The target was mitochondrial thioredoxin-dependent peroxide reductase.

Target sequence: MAAAAGRLLWSSVARHASAISRSISASTVLRPVASRRTCLTDILWSASAQGKSAFSTSSSFHTPAVTQHAPYFKGTAVVNGEFKELSLDDFKGKYLVLFFYPLDFTFVCPTEIVAFSDKANEFHDVNCEVVAVSVDSHFSHLAWINTPRKNGGLGHMNITLLSDITKQISRDYGVLLESAGIALRGLFIIDPNGVVKHLSVNDLPVGRSVEETLRLVKAFQFVETHGEVCPANWTPESPTIKPSPTASKEYFEKVHQ

Starting minibinder sequence: DEEEERYLERMEEFLEALAEVLAKYGASEEEIEQTLRRIPEYGPTEERVERIIEALREMVRNL

Co-folded model of the target and the binder:
């Protein structure tokens, strides 16, 4: 009975995949990919440039803001190769780097995700977790993780991949590109109380800096611990400014010698 | 032209192999269709698609 059910399911899936492949072959969507050598930006940039809505539609839509609590999220994630349910509440008491990427199985996305994963221990050392989000299913995430890097996959991941299959998380975080149904490259640093300390959103073609992300987490933690201000281009070895007229002179005298 | 047709054939092979992997992981037909529909617009480059197909087919054999 299980074997017969498995064959029927498999047969239906193969027929469906074949039909989708044939439909794709007949459509204009594949033409841009094949003829362009590949830049996601060429397709999306053209659509953007042709015309779109004016600035005048900007409004106080429900988007995250620094100093405010991050939008709640819940979804199925891949953690160490296994499916787990995660929510924002699972990160209480830790810093969280939550970053969005457009889609699995693209060559642009892997470099950023791999770079965060390779630095995961440095984030963990400062009580910070890193979670990547896309609108793909957790099954697609697992497939991409199980595809070796030499073959264009992610390979083993030391960070979590969270599925936003309903697109609700991307929408609530204000990074959903509605016309394409994919996430922009949003990155959010959320403190142990669920408060947004930093956010950035890049257009699709430009990934984010892992090193700058880690620097910001350390800077916010330093301020929380010491009550001192981190000046421009601060690193953990840099001097800081005490937040008073008298105490701040110590910093300015030091850096202007 | 011939380069475009060859790429589409490779993409078809890629999508078929990926659908097989997703099904073996327990994905529904709807979840598989949703994944496959988005990939062609943003999919792997022609240079990488062969290596991805190879890996996915190996995963199918091992699942």
């Amino acid at each position: 009975m299980a074997a017969a059910a498995g064959r029927l399911l498999w047969s239906s899936v193969a027929r469906h995949a074949s039909a989708i492949s044939r439909s794709i072959s007949a459509s204009t969507v594949l033409r841009p990919v094949a003829s362009r050598r590949t830049c996601l930006t060429d397709i999306l940039w053209s659509a953007s440039a042709q015309g779109k809505s004016a600035f005048s539609t900007s409004s106080s839509f429900h988007t995250p803001a620094v100093t405010q609590h991050a939008p709640y999220f819940k979804g199925t994630a891949v953690v160490n190769g296994e499916f787990k349910e995660l929510s924002l509440d699972d990160f209480k008491g830790k810093y969280l780097v939550l970053f969005f990427y457009p889609l699995d199985f693209t060559f642009v996305c892997p470099t950023e995700i791999v770079a965060f994963s390779d630095k995961a221990n440095e984030f963990h050392d400062v009580n910070c977790e890193v979670v990547a989000v896309s609108v793909d299913s957790h099954f697609s995430h697992l497939a991409w993780i199980n595809t070796p890097r030499k073959n264009g996959g992610l390979g083993h991941m030391n960070i979590t991949l969270l599925s936003d299959i309903t697109k609700q998380i991307s929408r609530d975080y204000g990074v959903l590109l509605e016309s394409a149904g994919i996430a922009l490259r949003g990155l959010f640093i959320i403190d142990p109380n669920g408060v947004v300390k930093h956010l950035s959103v890049n257009d699709l073609p430009v990934g984010r800096s892992v090193e700058e992300t880690l620097r910001l987490v350390k800077a916010f933690q330093f301020v929380e611990t010491h009550g001192e201000v981190c000046p421009a281009n601060w690193t953990p070895e840099s001097p800081t400014i005490k937040p008073s007229p008298t105490a701040s002179k110590e910093y300015f005298e030091k850096v202007h010698q | 032209d011939e380069e475009e047709e060859r790429y589409l054939e490779r993409m078809e092979e890629f999508l078929e192999a990926l659908a097989e992997v997703l099904a073996k992981y327990g994905a529904s037909e709807e979840e598989i269709e949703q994944t496959l529909r988005r990939i062609p617009e943003y999919g792997p480059t022609e240079e990488r698609v062969e290596r991805i197909i190879e890996a996915l087919r190996e995963m199918v054999r091992n699942l």

All structures and binding effects were computed rather than measured, and these predictions may be mistaken.

## Step 1: V21I/A27R/E33D/R38N

According to the structural model, V21I/A27R/E33D/R38N greatly decreased binding. In the parent, here the starting design, binder A27 lay against target F139, and binder V21 grazed target A143. Binder E33 hydrogen-bonded to target H16, while binder R38 rested on target L103 and V135 and hydrogen-bonded to the V135 backbone. The variant could not be placed reliably, so the loss could not be traced to any one mutation. The parent was kept.

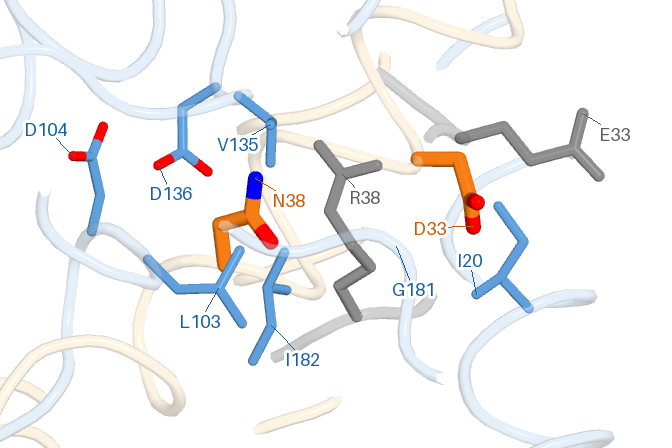
R38N and E33D overlaid on the parent's pose near target I20, L103 and V135, with old side chains gray, new ones orange and target residues blue. In every panel, a dashed line is a polar contact in that particular model; the text follows the consensus of the predictions, so the two can differ.

## Step 2: E20F

Judging from the model, E20F likely diminished binding. The glutamate, on binder helix 1, had leaned on target W10, whereas the phenylalanine found no lasting partner. Binder M59 also lost its contact with target A143. A nearby tryptophan was apparently not enough to hold an aromatic ring here, and the mutation was dropped.

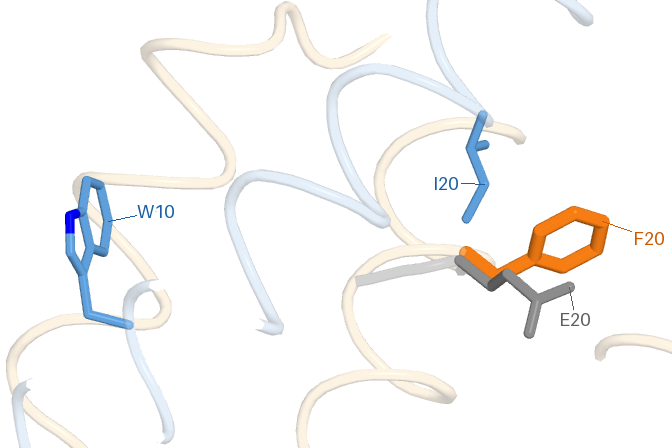
E20F with target W10 and I20.

## Step 3: M59F

The predicted outcome of M59F was a large loss of binding. The methionine, on binder helix 3, had fitted against target A143 and N146, and no dependable complex emerged after its replacement. A rigid ring may have been too bulky for a space that suited a slender, flexible chain. The methionine was retained.

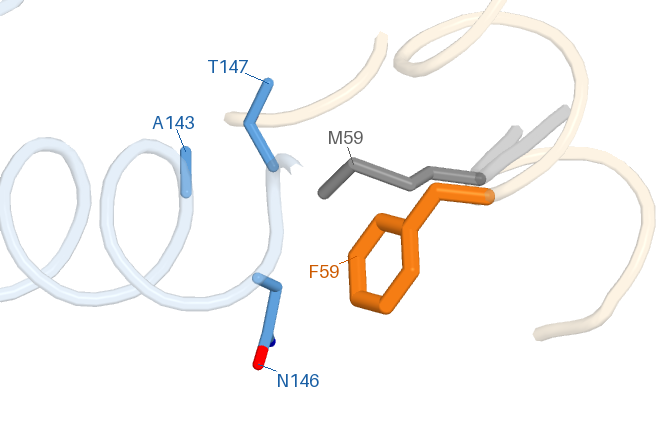
M59F overlaid on the parent's pose beside target A143, N146 and T147.

## Step 4: P44A

In the structural model, P44A greatly increased binding. The proline, in the loop between binder helices 2 and 3, had only brushed target F105, while the alanine settled against target F107. The binder shifted, bringing its M11 and F14 onto target F107 as well, and its P40 replaced its Y42 against target L103. Removing the proline ring may have let the loop fit more closely, gathering nonpolar side chains around the target phenylalanine. This variant became the parent.

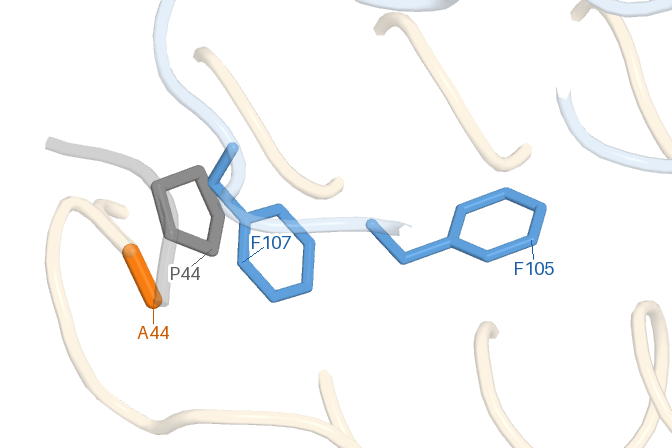
P44A with target F105 and F107.

## Step 5: R51H

The model indicated that R51H likely weakened binding. Both residues, on binder helix 3, lay against target N151 and hydrogen-bonded to it through their own backbone. These unchanged contacts did not explain the loss, and the arginine stayed.

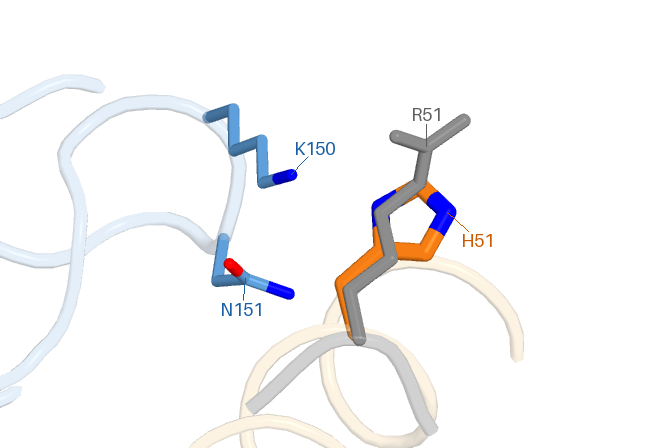
R51H with target K150 and N151.

## Step 6: L8E

The computed result of L8E was a loss of binding. The leucine, on binder helix 1, had lightly touched target S21 and S25. The glutamate made no persistent contact, and the binder moved. A charge may have suited this edge of the interface less well than a nonpolar group, although such faint contacts were thin evidence. The parent was kept.

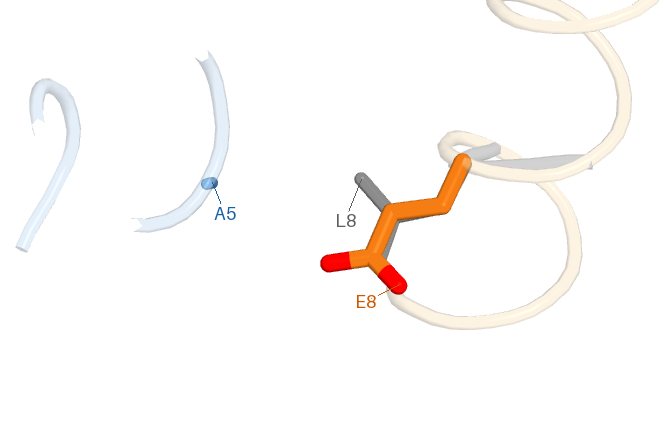
L8E near target A5, with the parent overlaid on the new pose.

## Step 7: R38F

According to the model, R38F decreased binding. On binder helix 2, the phenylalanine gave up the arginine's packing against target L103 and V135 and its hydrogen bond to the V135 backbone, and lay against target K167 instead. The pose shifted, bringing binder L15 and L36 onto target H16. These additions, and relief from the like charge of target K167, apparently failed to repay what was lost. The mutation was discarded.

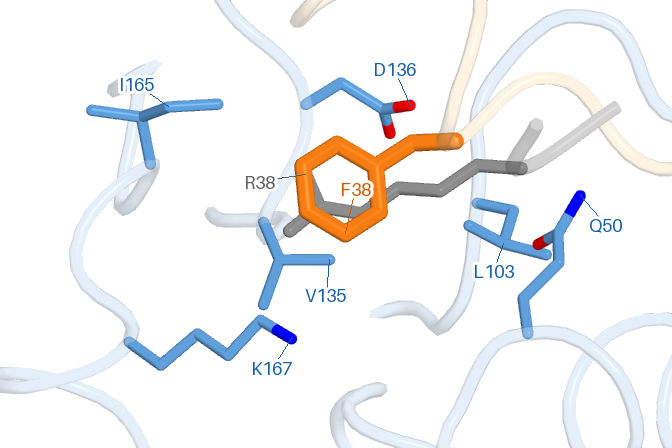
R38F with target L103, V135 and K167.

## Step 8: E3R/Y25R/E29M/R38K

From what the model showed, E3R/Y25R/E29M/R38K likely diminished binding severely, and no credible pose was found. Binder E3 had no regular partner, binder E29 only skimmed target S12, and binder R38 engaged target L103 and V135. Binder Y25 had covered target F139, L142 and A143 and hydrogen-bonded to target N146. Placing a charge on that nonpolar patch was a plausible cause, but it was not tested separately. The parent stood.

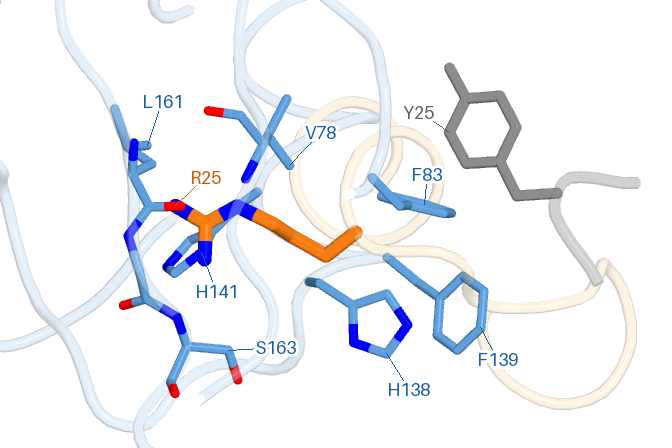
Y25R overlaid on the parent's pose near target H138, F139 and H141.

## Step 9: R37V/R38H/G43H/A55T

The modelled outcome of R37V/R38H/G43H/A55T was a large loss of binding. Binder H38 kept only glancing contacts around target L103 and V135, and binder H43 lost the glycine's light touch on target T106, F107 and V108. As the pose shifted, binder I39 left target F105, and binder R51 lost its backbone hydrogen bond to target N151.

New contacts did not compensate, although binder V37 reached target W10, binder T55 met target T147 and hydrogen-bonded to target N151, and further hydrogen bonds formed elsewhere. A poorer fit along the target's F105 loop may have outweighed them. None of the mutations was kept.

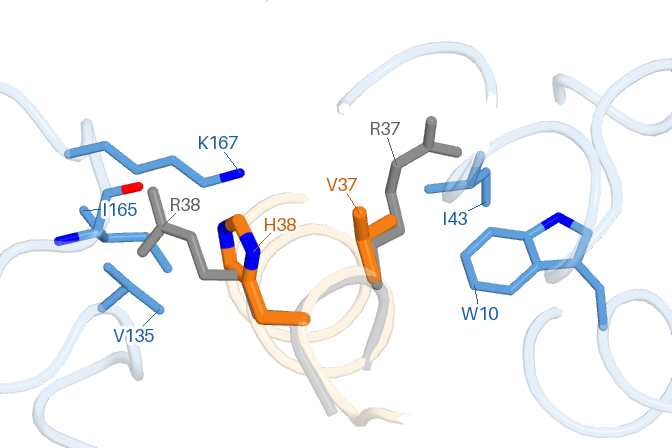
R38H and R37V near target W10, V135 and K167, with the parent overlaid on the new pose.

## Step 10: I52Y

According to the structural model, I52Y increased binding. The isoleucine, on binder helix 3, had contacted target F107 and shared a backbone hydrogen bond with target N151. The tyrosine nestled among target F105, T106, F107, T147, N151 and G152, hydrogen-bonding to target W144 and the backbones of T106 and G152. A ring tipped with a hydroxyl seemed well matched to this pocket of aromatic and polar groups.

In the adjusted pose, binder R48 hydrogen-bonded to the target F107 backbone and binder L56 met target F105, while binder P40 left target F105 and T106. The P44A/I52Y design became the parent.

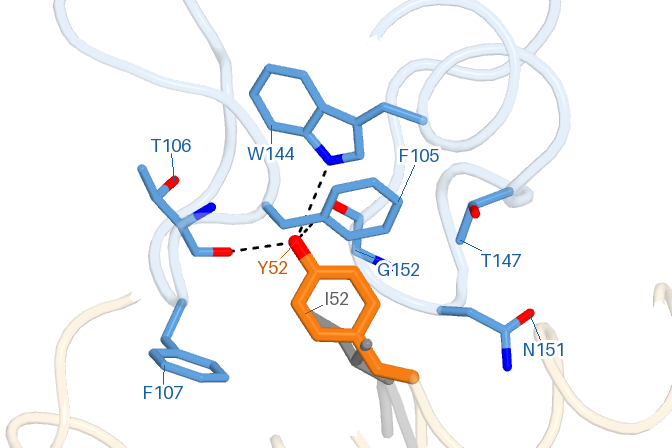
I52Y with target F105, T106, W144 and G152.

## Step 11: L15Y

Judging from the model, L15Y likely had no effect on binding. This position on binder helix 1 exchanged target W10 for target A14 and A17. A shift also brought binder E29, E33 and R37 against target L9, V13 and I20, respectively. The new contacts near the target's N-terminus were apparently worth about as much as the old arrangement, and the leucine was retained.

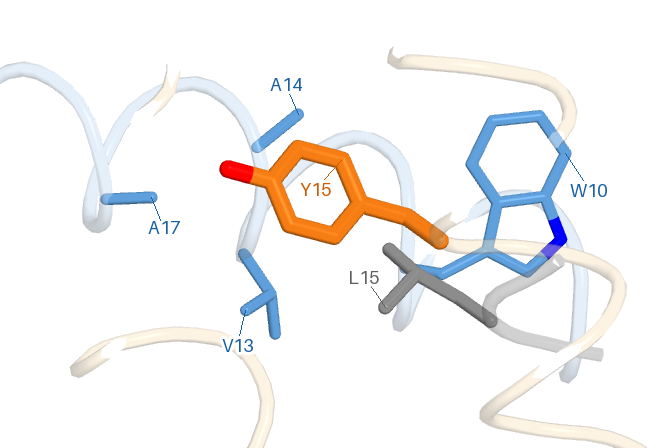
L15Y with target W10, A14 and A17.

## Step 12: F14M/R38H/P40A/T45P

The predicted outcome of F14M/R38H/P40A/T45P was a gain in binding. Binder M14 kept the phenylalanine's contact with target F105 but not with F107. Binder H38 lay on target L103, whereas the arginine had lain on target V135, close to the positive charge of target K167. Binder A40 traded faint contacts with target L103 and F107 for packing against target I24, and binder P45 brushed target T106 and F107, where the threonine had made no lasting contact.

The binder shifted so that its Q34, I39 and Y42 gained target I165, T106 and L103, respectively, while its M11, I39 and A44 left target F107. Reduced charge repulsion may have helped, but no mutation was isolated, and R38H had also been part of the unfavorable set in step 9. The whole set was carried into the new parent.

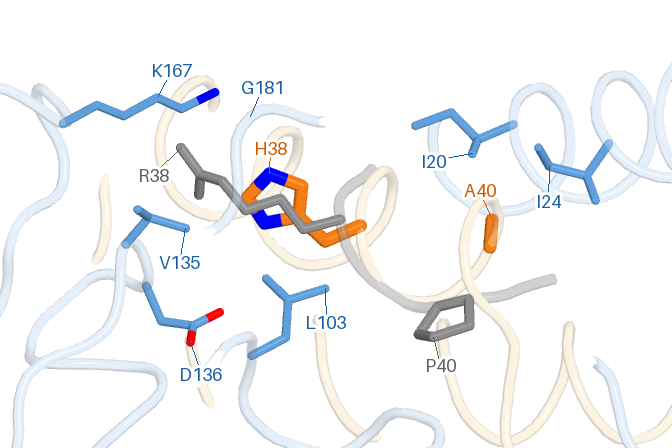
R38H and P40A near target I24, L103 and K167, with the parent overlaid on the new pose.

## Step 13: E29N

In the structural model, E29N left binding essentially unaffected. The glutamate, on binder helix 2, had hydrogen-bonded to target S12, while the asparagine only grazed target I20 and S21 in a shifted pose. That hydrogen bond therefore seemed to contribute little. The parent was kept.

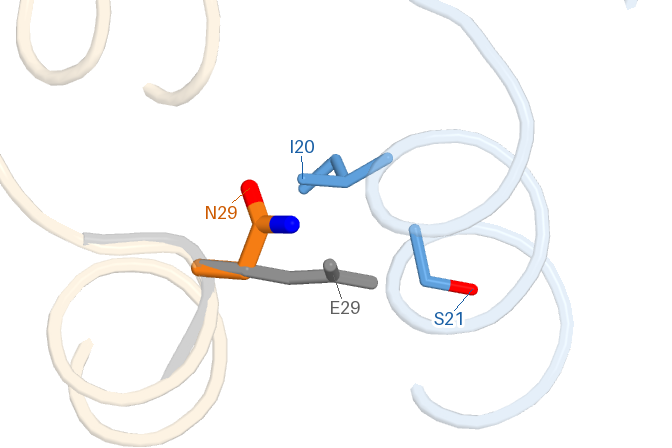
E29N near target I20 and S21, with the parent overlaid on the new pose.

## Step 14: A27L

The model indicated that A27L likely weakened binding sharply. The alanine, in the loop between binder helices 1 and 2, had sat against target F139, and the leucine variant could not be positioned with confidence. This close approach probably left no room for a larger side chain, consistent with the loss predicted for the set containing A27R. The alanine stayed.

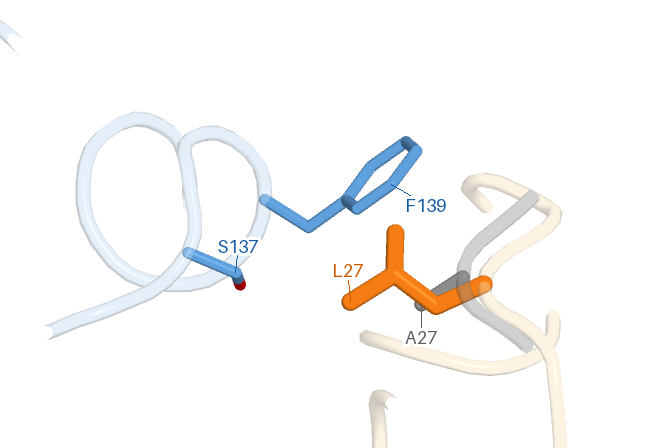
A27L overlaid on the parent's pose beside target S137 and F139.

## Step 15: E16I/E20N/R48A/E54M

The computed result of E16I/E20N/R48A/E54M was a large loss of binding. Binder R48 had hydrogen-bonded to the backbones of target T106 and V108 and rested on target G152, whereas the alanine contacted only target F105. Binder I16 and N20 met target A14 and W10, respectively, and binder M54 lost the glutamate's slight contact with target N151.

The binder moved, separating its M14, I39 and Y42 from target F105, T106 and F107, respectively. Losing the arginine's hydrogen bonds may have loosened the hold on this loop, although R48A was never tested alone. The set was discarded.

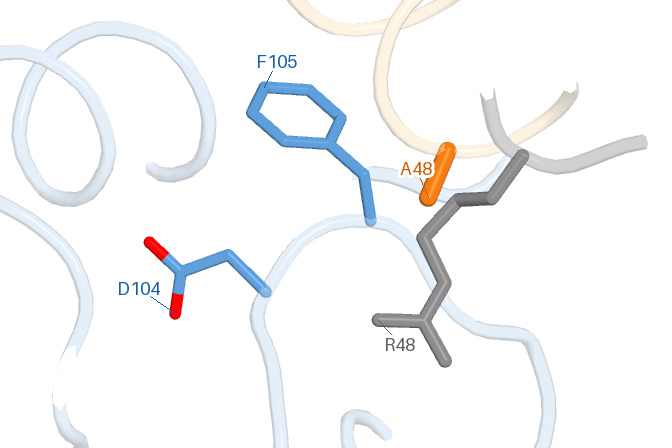
R48A near target D104 and F105, with the parent overlaid on the new pose.

## Step 16: A19W

According to the model, A19W greatly decreased binding. The alanine, on binder helix 1, had just reached target V13, while the tryptophan lay against target R31 in an altogether different pose. The bulky indole may have been incompatible with the parent's arrangement, and it was not adopted.

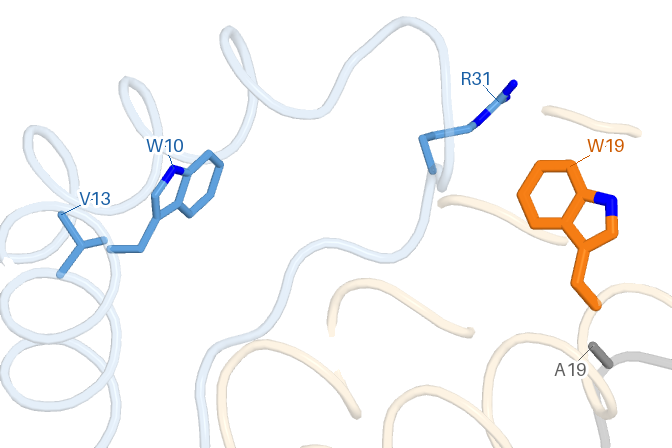
A19W with target W10, V13 and R31.

## Step 17: E29D/Y42F/R51Y/Y52D

From what the model showed, E29D/Y42F/R51Y/Y52D likely diminished binding severely, and no reliable complex was obtained. Binder Y42 had contacted target L103, T106, F107 and I182 and hydrogen-bonded to the target A180 backbone, which a phenylalanine side chain could not do. Y52D put a short, charged group in place of the ring that had reached target F105 and W144. Either could have been costly, as could disturbing the contacts of binder E29 and R51 with target S12 and N151. The parent stood.

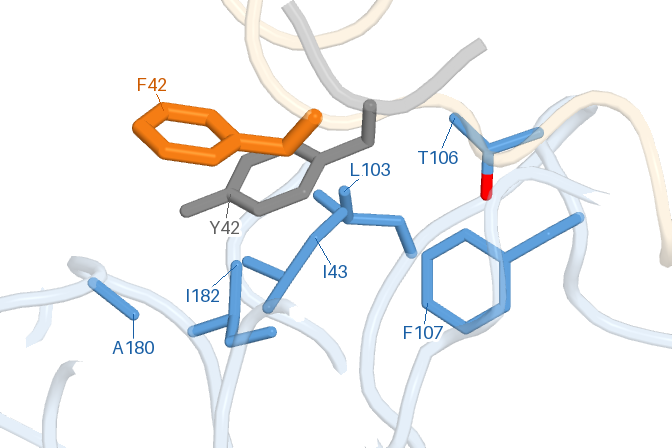
Y42F overlaid on the parent's pose near target L103, F107, A180 and I182.

## Step 18: D1A/G26D/A44I/P45L

The modelled outcome of D1A/G26D/A44I/P45L was a large loss of binding. Binder position 1 had no partner before or after, binder D26 lost the glycine's faint contact with target F139, and binder I44 lost the alanine's contact with target T106. Binder L45 lay against target C39, I43 and L103 in a different pose. Larger loop residues may have prevented the earlier close fit, but their effects could not be separated. The parent was kept.

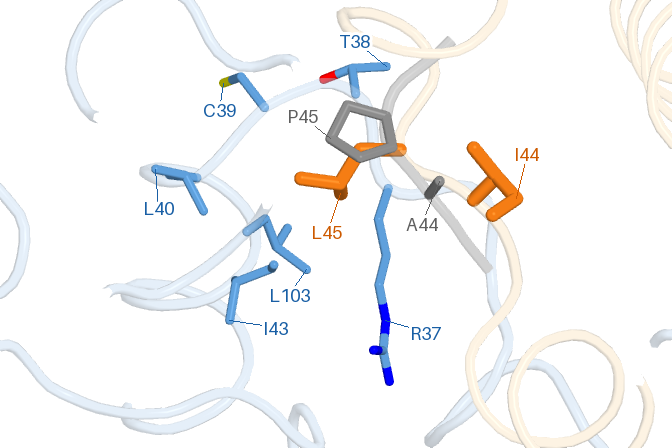
P45L and A44I near target C39, I43 and L103, with the parent overlaid on the new pose.

## The resulting design

The best design came from step 12 and carried F14M/R38H/P40A/P44A/T45P/I52Y. It was predicted to bind far better than the starting design, and its interface was modelled with confidence.

Final sequence: DEEEERYLERMEEMLEALAEVLAKYGASEEEIEQTLRHIAEYGAPEERVERYIEALREMVRNL

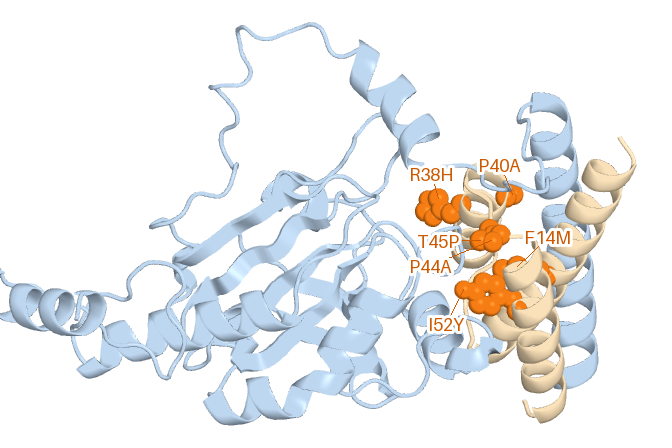
The final complex, with the target pale blue, the binder pale orange and side chains that differ from the start as orange spheres.

The predictions favored a binder that closely surrounded the target loop from L103 to V108. The clearest preferences, each established by a single mutation, were alanine over proline at binder position 44 and tyrosine at position 52, whose ring met target F105 and whose hydroxyl could bond to target W144. Nonpolar binder M14, L18 and I39 also gathered around target F105, while binder Y42 and R48 combined packing with hydrogen bonds to the target backbone. Histidine at binder position 38 was favored only as part of one combination.

A second patch, spanning target F139 to N151, was served by leucine at binder position 22, tyrosine at 25, a small alanine at 27, arginine at 51 and a flexible methionine at 59. Additional contacts near the target's N-terminus offered no clear predicted benefit.

The predictions disfavored added bulk at binder positions 19, 27 and 59, phenylalanine at 20 or 38, glutamate at 8 and histidine at 51. With less certainty, because the mutations came in groups, they also argued against enlarging binder residues 43 and 44 or replacing binder Y25, Y42, R48 and Y52.